A phenylalanine on a β-strand lies at the heart of this site on MutT, a NUDIX-family 8-oxo-dGTP pyrophosphatase from Flavobacteriaceae. Both chains of the binder, an antibody Fv, close around it. Every structure and outcome here is a computed prediction, and none comes from measurement.

Target sequence: MKTLHIASVAIINPNKELLLVCKKNSEFYQLTGGKMQNGENDIETIIREAKEEIGLEIQPHQLTFLGSHQTKAVNEHNTMVHGYVYWLHLPYFFEPVIANEIDKFVWMNKNNYQEYSWAHLAKELVQPKWLSL

Starting design: VH: EVQLVESGGGLVQPGGSLRLSCAASGFTSSYGLMHWVRQAPGKGLEWVASIQPYFGDTSYADSVKGRFTISADTSKNTAYLQMNSLRAEDTAVYYCARIDVSDEDPPSPHTMSYWGQGTLVTVSS VL: DIQMTQSPSSLSASVGDRVTITCRASQSINTFLAWYQQKPGSAPSLLIYSATRLYSGVPSRFSGSRSGTDFTLTISSLQPEDFATYYCQQNLPSPPYTFGQGTKVEIK

Predicted structure:
């Protein structure tokens, strides 16, 4: 059993929609984020990954720590994810500029979210809190 | 000026209860956890409990689970520690702690950059 | 739970000495390690976060390093105000947030 340590951000727009992204060759929608690199903390990882994946510039003070969660990875065999998740309310509408290994995105709303397959971290930790908005 | 002030400590008999308060002031924005950390006389530091004030999520050390309850009132910038079924081994100075946020090189939210001065709890017959 | 083994438990040193304190984690904690200083009668204060990063206002004679699960706090030239007890703390964003047992630095 392998464990990945992931820092991720739940991005909410002014309509209370949640941004999820999907990697090439995956059907699972996940939070923006990734593995922490040498010497990075979780906030620095989120800032780097958001710029790389969706072209969003985040300042540390915009982030609220949501919590940590352990679950099974959806895209990797026999792998646990230990996720450190932050919450970001954007005061404006944002069009992601997707790049790297991300091939599509969705702004989830209360009418469409059940039509998509959610990665476990997003579904188990973030979805309940997001639905209560 | 950023400040954390604990109150509510005192002398209590085994099996009794106390409620500690941690009032925060001077924080403009906080996204991190609020923590309680205790130190028995002549001993080291022991993490006790944490709360995410915005969402209310809590966590506890095994030594206090089921006896202590952490809570927060965000309108008053105050965290609380309700301590029930107190034991002699709970005798300690209780500190509250939380992080400071910086744009350039922020600590993680579970790092304790600000500490109160502590409040003493003595559990004795 | 992750155990933090801190050594030595105490040491004696003179002003100007180079002092090193070590902390070993029982499993990987990445860079989620902090160092605190505590003077008698006072609350702890943060020195180092994320294993190697100097907290704002902390003198540059303090430094932290990491090699795998081994972490070191170094005071390059001990000053009179540095006689205190030092604690490491693992703080992965998943409790518990375990402290080492402390190292008391005393004047020789």
């Amino acid at each position: 059993m392998k464990t990945l340590h992931i820092a991720s951000v739940a991005i909410i727009n002014p309509n209370k929609e949640l941004l999820l992204v999907c990697k090439k060759n995956s059907e699972f929608y996940q939070l923006t984020g990734g593995k922490m690199q040498n010497g990075e903390n979780d906030i620095e990882t989120i800032i780097r990954e958001a710029k790389e994946e969706i072209g969003l510039e985040i300042q540390p003070h915009q982030l609220t720590f949501l919590g940590s969660h352990q679950t099974k990875a959806v895209n990797e065999h026999n792998t646990m994810v230990h996720g450190y998740v932050y919450w970001l309310h954007l005061p404006y509408f944002f069009e992601p500029v997707i790049a790297n290994e991300i091939d599509k995105f969705v702004w989830m709303n209360k009418n469409n979210y059940q039509e998509y397959s959610w990665a476990h971290l997003a579904k188990e930790l973030v979805q309940p809190k997001w639905l209560s908005l | 000026e950023v400040q954390l002030v604990e109150s509510g400590g005192g002398l209590v008999q085994p099996g009794g209860s106390l409620r500690l308060s941690c009032a925060a002031s001077g924080f403009t924005s906080s996204y991190g956890l609020m923590h309680w950390v205790r130190q028995a006389p002549g001993k080291g530091l022991e993490w006790v409990a944490s709360i995410q004030p915005y969402f209310g999520d809590t966590s506890y050390a095994d030594s206090v689970k089921g006896r202590f309850t952490i809570s927060a009132d965000t309108s008053k910038n105050t965290a609380y520690l309700q301590m029930n079924s107190l034991r002699a081994e709970d005798t300690a100075v209780y500190y509250c702690a939380r992080i400071d946020v910086s744009d350039e090189d922020p600590p993680s939210p579970h790092t304790m950059s600000y500490w109160g001065q502590g409040t003493l709890v003595t559990v004795s017959s | 739970d992750i155990q933090m083994t801190q050594s030595p438990s105490s040491l004696s040193a003179s002003v100007g000495d180079r002092v090193t304190i070590t902390c070993r984690a029982s499993q990987s904690i990445n860079t989620f390690l902090a160092w605190y200083q505590q003077k008698p009668g006072s609350a702890p204060s943060l020195l180092i976060y994320s294993a190697t990063r100097l907290y704002s206002g902390v003198p540059s004679r303090f430094s932290g390093s990491r090699s795998g699960t081994d972490f070191t706090l170094t005071i390059s030239s001990l000053q009179p105000e540095d006689f205190a007890t030092y604690y490491c703390q693992q703080n992965l964003p998943s409790p518990p947030y375990t402290f080492g047992q402390g190292t008391k630095v005393e004047i020789k």

Residues are numbered sequentially along each chain, without an antibody numbering scheme. At the start, that phenylalanine, target Phe65, meets heavy Leu33, Gln52 and His110 and light Pro93. Nearby, heavy Phe55 rests against target Leu66, Trp87 and Lys129, and heavy Asp57 forms a salt bridge with the same lysine.

## Variant 1: heavy 106

What does heavy Pro106Phe, an aromatic ring in place of a CDR-H3 proline, do to binding?

Result: A large predicted gain, and the substitution is carried forward. Like the proline, the phenylalanine touches target Ile43 and makes a backbone hydrogen bond to target Asn41, but it also reaches target Glu44 and Pro60. Covering more of this helical surface probably helps.

Elsewhere, heavy Tyr54 gains packing and a hydrogen bond with target Trp87, and heavy Val101 meets target Pro60. Light Arg53 loses its hydrogen bond to the backbone of target Gly39.

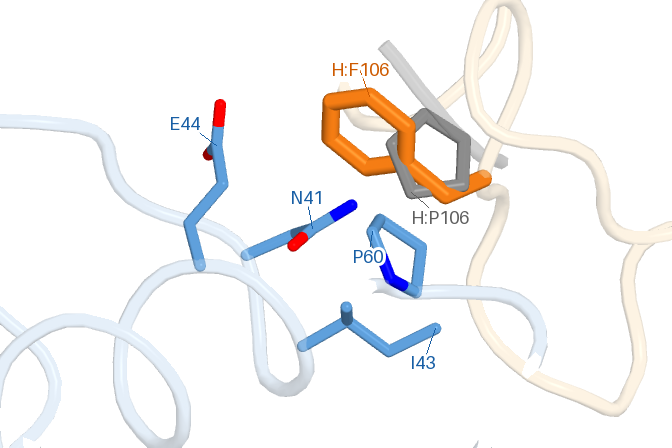
Heavy Pro106Phe, with the old side chain in gray, the new one in orange, and target Asn41, Ile43, Glu44 and Pro60 in blue. Only one of the repeated predictions is pictured each time, with dashes for its possible hydrogen bonds; the discussion ignores those that don't recur across predictions.

## Variant 2: heavy 52 and light 53

How does the design respond to shorter side chains in CDR-H2 and CDR-L2, with heavy Gln52Ser/light Arg53His?

Result: The pair is predicted to improve binding, and both substitutions join heavy Phe106 in the best design so far. Heavy Gln52 was hydrogen-bonded to the backbone of target Phe65, whereas serine has no lasting target contact. At light 53, a salt bridge with target Glu44 becomes a hydrogen bond. These contacts do not explain the gain, and neither substitution can be credited alone.

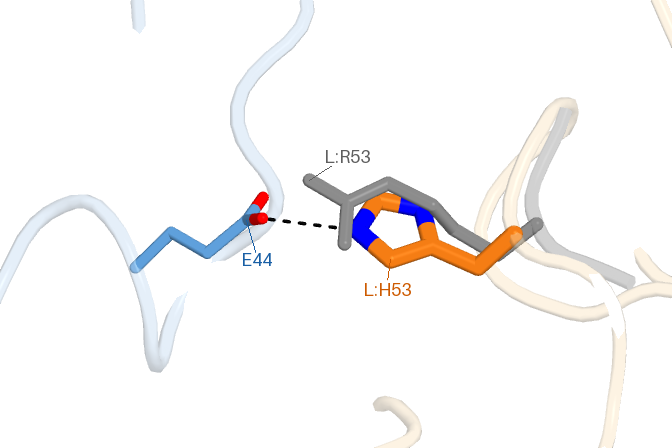
Light Arg53His beside target Glu44.

## Variant 3: heavy 103 and 108

What follows from heavy Asp103Thr/Ser108Tyr, which removes a charge from CDR-H3 and adds a ring?

Result: A large predicted loss. Heavy Asp103 lay against target Pro60 and His61, hydrogen-bonding to the histidine's side chain and backbone, while heavy Ser108 bonded to target Asp42. The variant cannot be placed reliably on the target. Disruption of either polar attachment could be responsible.

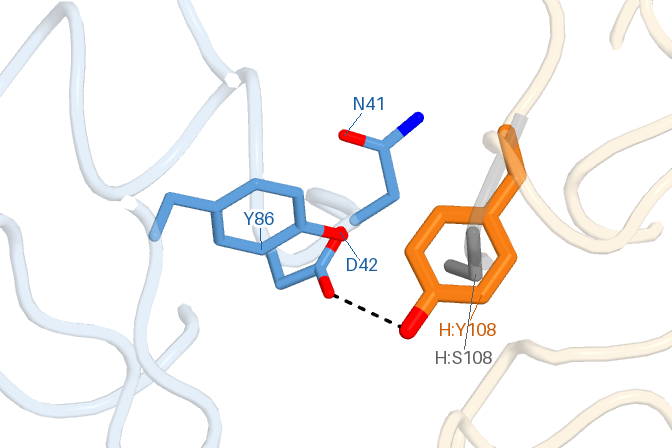
Heavy Ser108Tyr with target Asn41, Asp42 and Tyr86.

## Variant 4: light 32

Does adding a hydroxyl in CDR-L1, with light Phe32Tyr, make a difference?

Result: It is predicted to be neutral, and phenylalanine stays. Tyrosine keeps the packing against target Met36 and Tyr84 but leaves target Asp42. Heavy Ser108 and Pro109 gain contact with target Tyr84, the proline also with target Tyr86, while heavy Tyr54 loses a hydrogen bond to target His89. These shifts may offset one another.

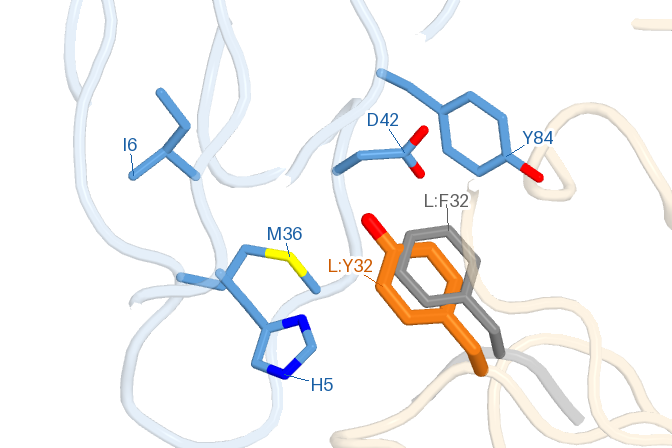
Light Phe32Tyr among target His5, Ile6, Met36, Asp42 and Tyr84.

## Variant 5: heavy 108

What happens when heavy Ser108Asn exchanges one polar CDR-H3 side chain for another?

Result: The substitution is predicted to impair binding and is dropped. Serine's hydrogen bond to target Asp42 gives way to glancing contact with target Asn41, Asp42 and Tyr86. Asparagine can donate hydrogen bonds too, but its longer side chain probably puts the donor in a less useful place.

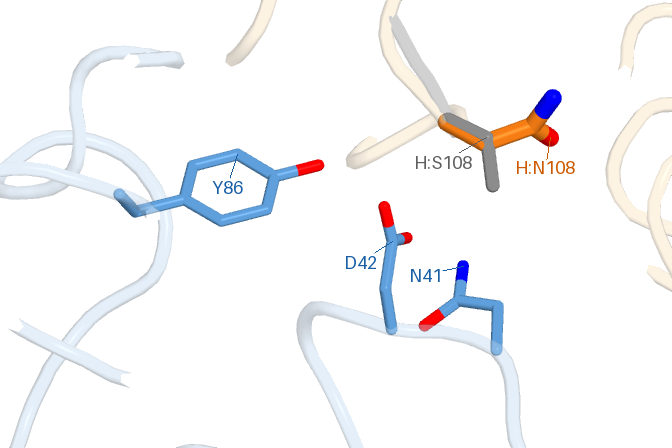
Heavy Ser108Asn near target Asn41, Asp42 and Tyr86.

## Variant 6: heavy 106

With heavy Ser52 and light His53 now present, what is the effect of the reversal heavy Phe106Pro?

Result: It is predicted to be strongly deleterious, so phenylalanine remains. Its ring spanned target Ile43, Glu44 and Pro60, and with proline no dependable binding arrangement emerges. This supports the inference that covering that patch matters in both backgrounds.

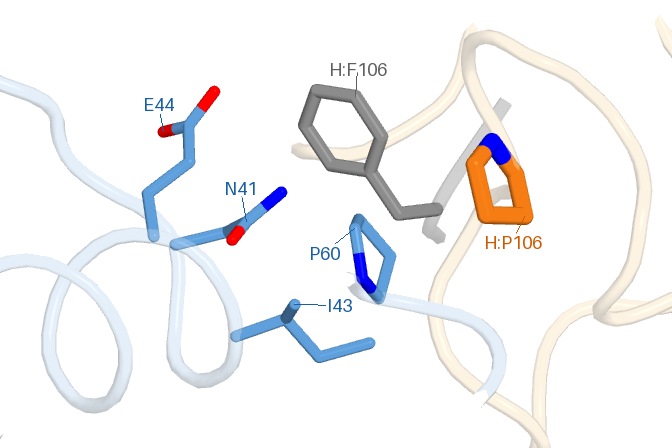
Heavy Phe106Pro with target Asn41, Ile43, Glu44 and Pro60.

## Variant 7: heavy 109 and 110

How do larger hydrophobic residues fare beside target Phe65, in heavy Pro109Leu/His110Phe?

Result: The pair brings a large predicted loss. In CDR-H3, heavy Pro109 rested on target Phe65 and heavy His110 only grazed it. The variant's position on the target is uncertain. Proline restricts the backbone, so losing it may unsettle the loop, though added bulk at either position could also be the cause.

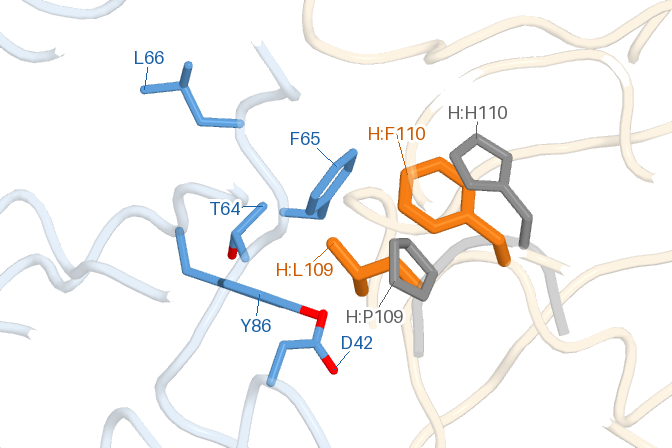
Heavy Pro109Leu/His110Phe overlaid on the earlier design's pose, with target Asp42, Thr64, Phe65, Leu66 and Tyr86.

## Variant 8: heavy 103 and 109

What if heavy Asp103Tyr/Pro109Glu moves a negative charge along CDR-H3?

Result: Binding is predicted to be greatly impaired. The tyrosine touches target His61 but lacks aspartate's hydrogen bonds to it and the contact with target Pro60. The glutamate still meets target Phe65 and adds a backbone hydrogen bond to target Tyr86. Heavy Leu33 and Tyr54 lose their packing against target Phe65 and Trp87, respectively. The new bond apparently cannot repay these losses, though each substitution's share is unknown.

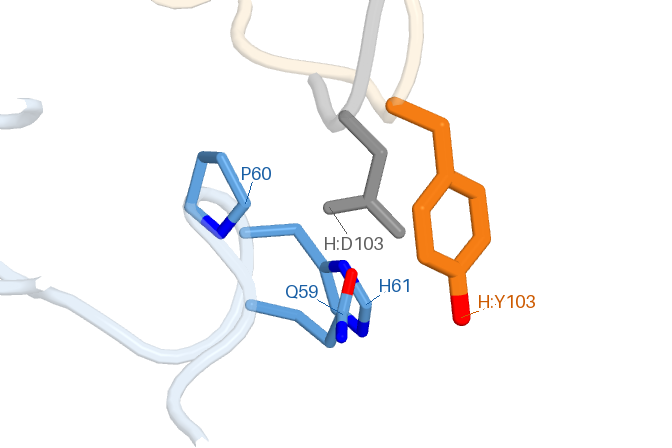
Heavy Asp103Tyr beside target Gln59, Pro60 and His61.

## Variant 9: heavy 109 and 110

How does heavy Pro109Gln/His110Phe fare, with a polar amide replacing the proline?

Result: This pair is predicted to be strongly deleterious. The original residues bordered target Phe65, but the new complex is too uncertain to assign contacts. Every variant lacking heavy Pro109 has fared poorly, which suggests a role in loop shape, but each also carried a second substitution.

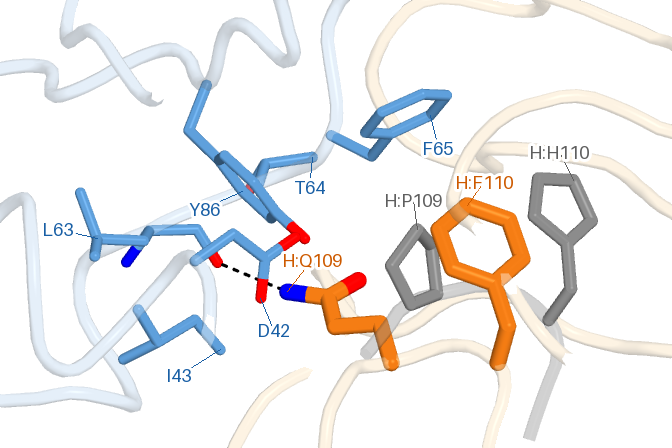
Heavy Pro109Gln/His110Phe with target Asp42, Ile43, Leu63, Thr64, Phe65 and Tyr86.

## Variant 10: light 49

What does light Tyr49Asn do in the framework next to CDR-L2?

Result: A large predicted loss. The tyrosine only brushes target Asn41, yet with asparagine the Fv finds no convincing placement. So faint a contact does not explain the effect.

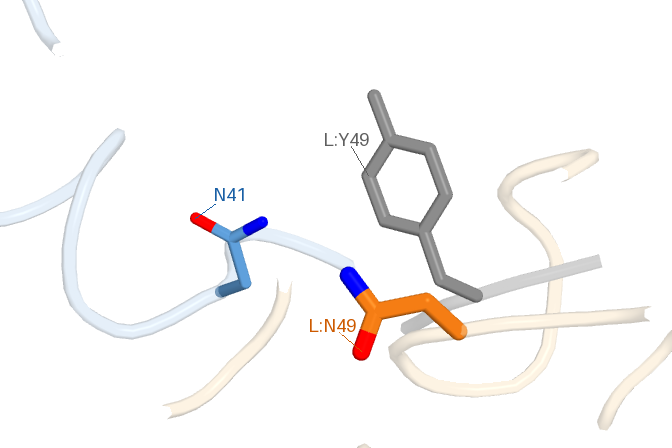
Light Tyr49Asn near target Asn41.

## Variant 11: light 49

And what of a negative charge there, with light Tyr49Asp?

Result: It too is predicted to impair binding severely. The faint contact with target Asn41 again gives way to an uncertain complex. Both replacements are small and polar, so the ring may be supporting neighbouring binder loops.

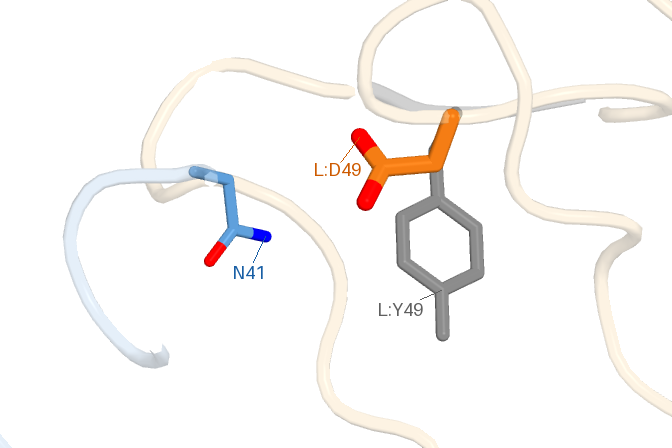
Light Tyr49Asp overlaid on the earlier design's pose, beside target Asn41.

## Variant 12: heavy 54

What comes of heavy Tyr54Val, which puts a small branched side chain in CDR-H2?

Result: The change is predicted to be neutral and is not kept. Tyrosine lay against target Thr64 and Trp87 and hydrogen-bonded to target His89. Valine makes no persistent contact, and heavy Leu33 also leaves target Phe65. These interactions apparently contribute little overall, so a well-connected residue need not be essential.

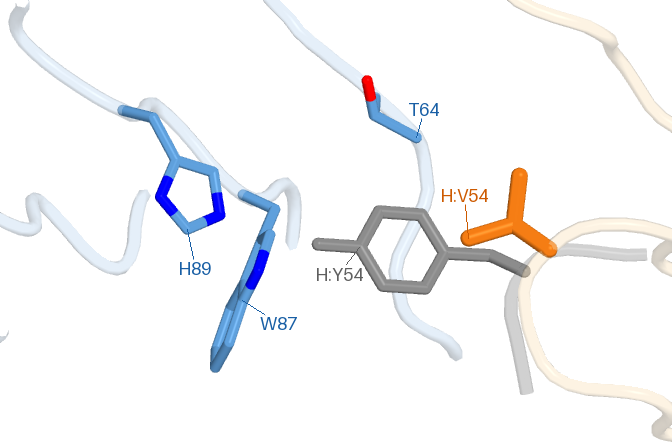
Heavy Tyr54Val with target Thr64, Trp87 and His89.

## Variant 13: heavy 55 and light 92

What do bigger side chains in CDR-H2 and CDR-L3 bring, in heavy Phe55Trp/light Leu92Phe?

Result: A predicted loss. Tryptophan retains contact with target Trp87 and Lys129 and adds target Leu66. Light Leu92 skimmed target His5, His82 and Tyr84, while phenylalanine sits against the two histidines. The added packing does not account for the loss, and either substitution could be responsible.

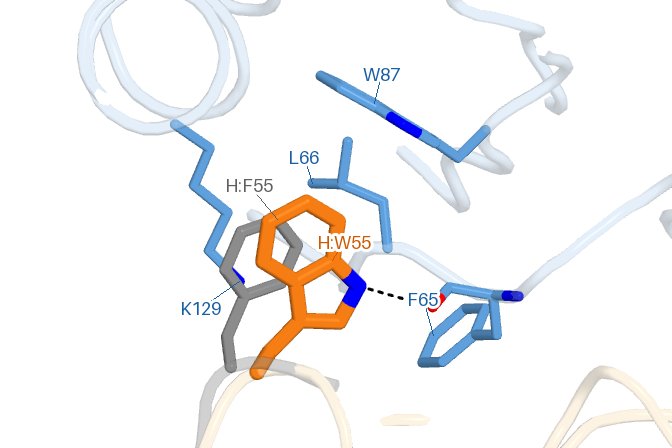
Heavy Phe55Trp among target Phe65, Leu66, Trp87 and Lys129.

## Variant 14: heavy 108

How does a branched hydrocarbon suit CDR-H3, in heavy Ser108Ile?

Result: It is predicted to be strongly deleterious. Isoleucine's side chain cannot reproduce serine's hydrogen bond to target Asp42, and no reliable complex emerges. Together with asparagine, and tyrosine in a paired variant, this suggests that the position favors a small hydrogen-bond donor.

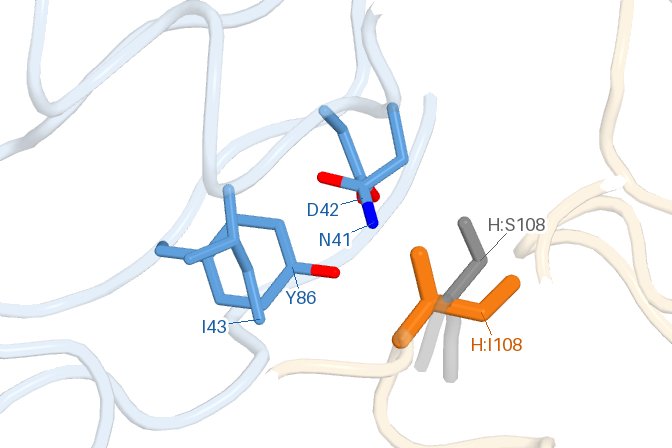
Heavy Ser108Ile with target Asn41, Asp42, Ile43 and Tyr86.

## What this target wants

The best design overall is variant 2, carrying heavy Gln52Ser/Pro106Phe and light Arg53His. It shows a large predicted gain over the start, with a confidently modelled interface.

Final design: VH: EVQLVESGGGLVQPGGSLRLSCAASGFTSSYGLMHWVRQAPGKGLEWVASISPYFGDTSYADSVKGRFTISADTSKNTAYLQMNSLRAEDTAVYYCARIDVSDEDFPSPHTMSYWGQGTLVTVSS VL: DIQMTQSPSSLSASVGDRVTITCRASQSINTFLAWYQQKPGSAPSLLIYSATHLYSGVPSRFSGSRSGTDFTLTISSLQPEDFATYYCQQNLPSPPYTFGQGTKVEIK

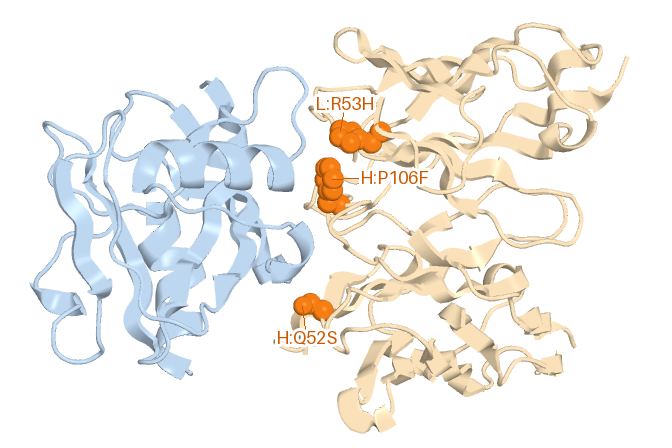
The whole final complex, with the target in pale blue, the binder in pale orange and the side chains that differ from the start as orange spheres.

The predictions favor phenylalanine at heavy 106, covering target Ile43, Glu44 and Pro60, and a small hydroxyl side chain at heavy 108, facing target Asp42. From paired substitutions only, they also favor heavy Asp103 bonding to target His61, heavy Pro109 and His110 beside target Phe65, and heavy Ser52 together with light His53.

Light 32 accepts phenylalanine or tyrosine against target Met36 and Tyr84, and heavy 54 tolerates valine. The salt bridge from heavy Asp57 to target Lys129 persists, though its importance is untested. The predictions argue against small polar replacements for light Tyr49, against enlarging heavy 55 and light 92 together, and against added bulk across heavy 108 to 110.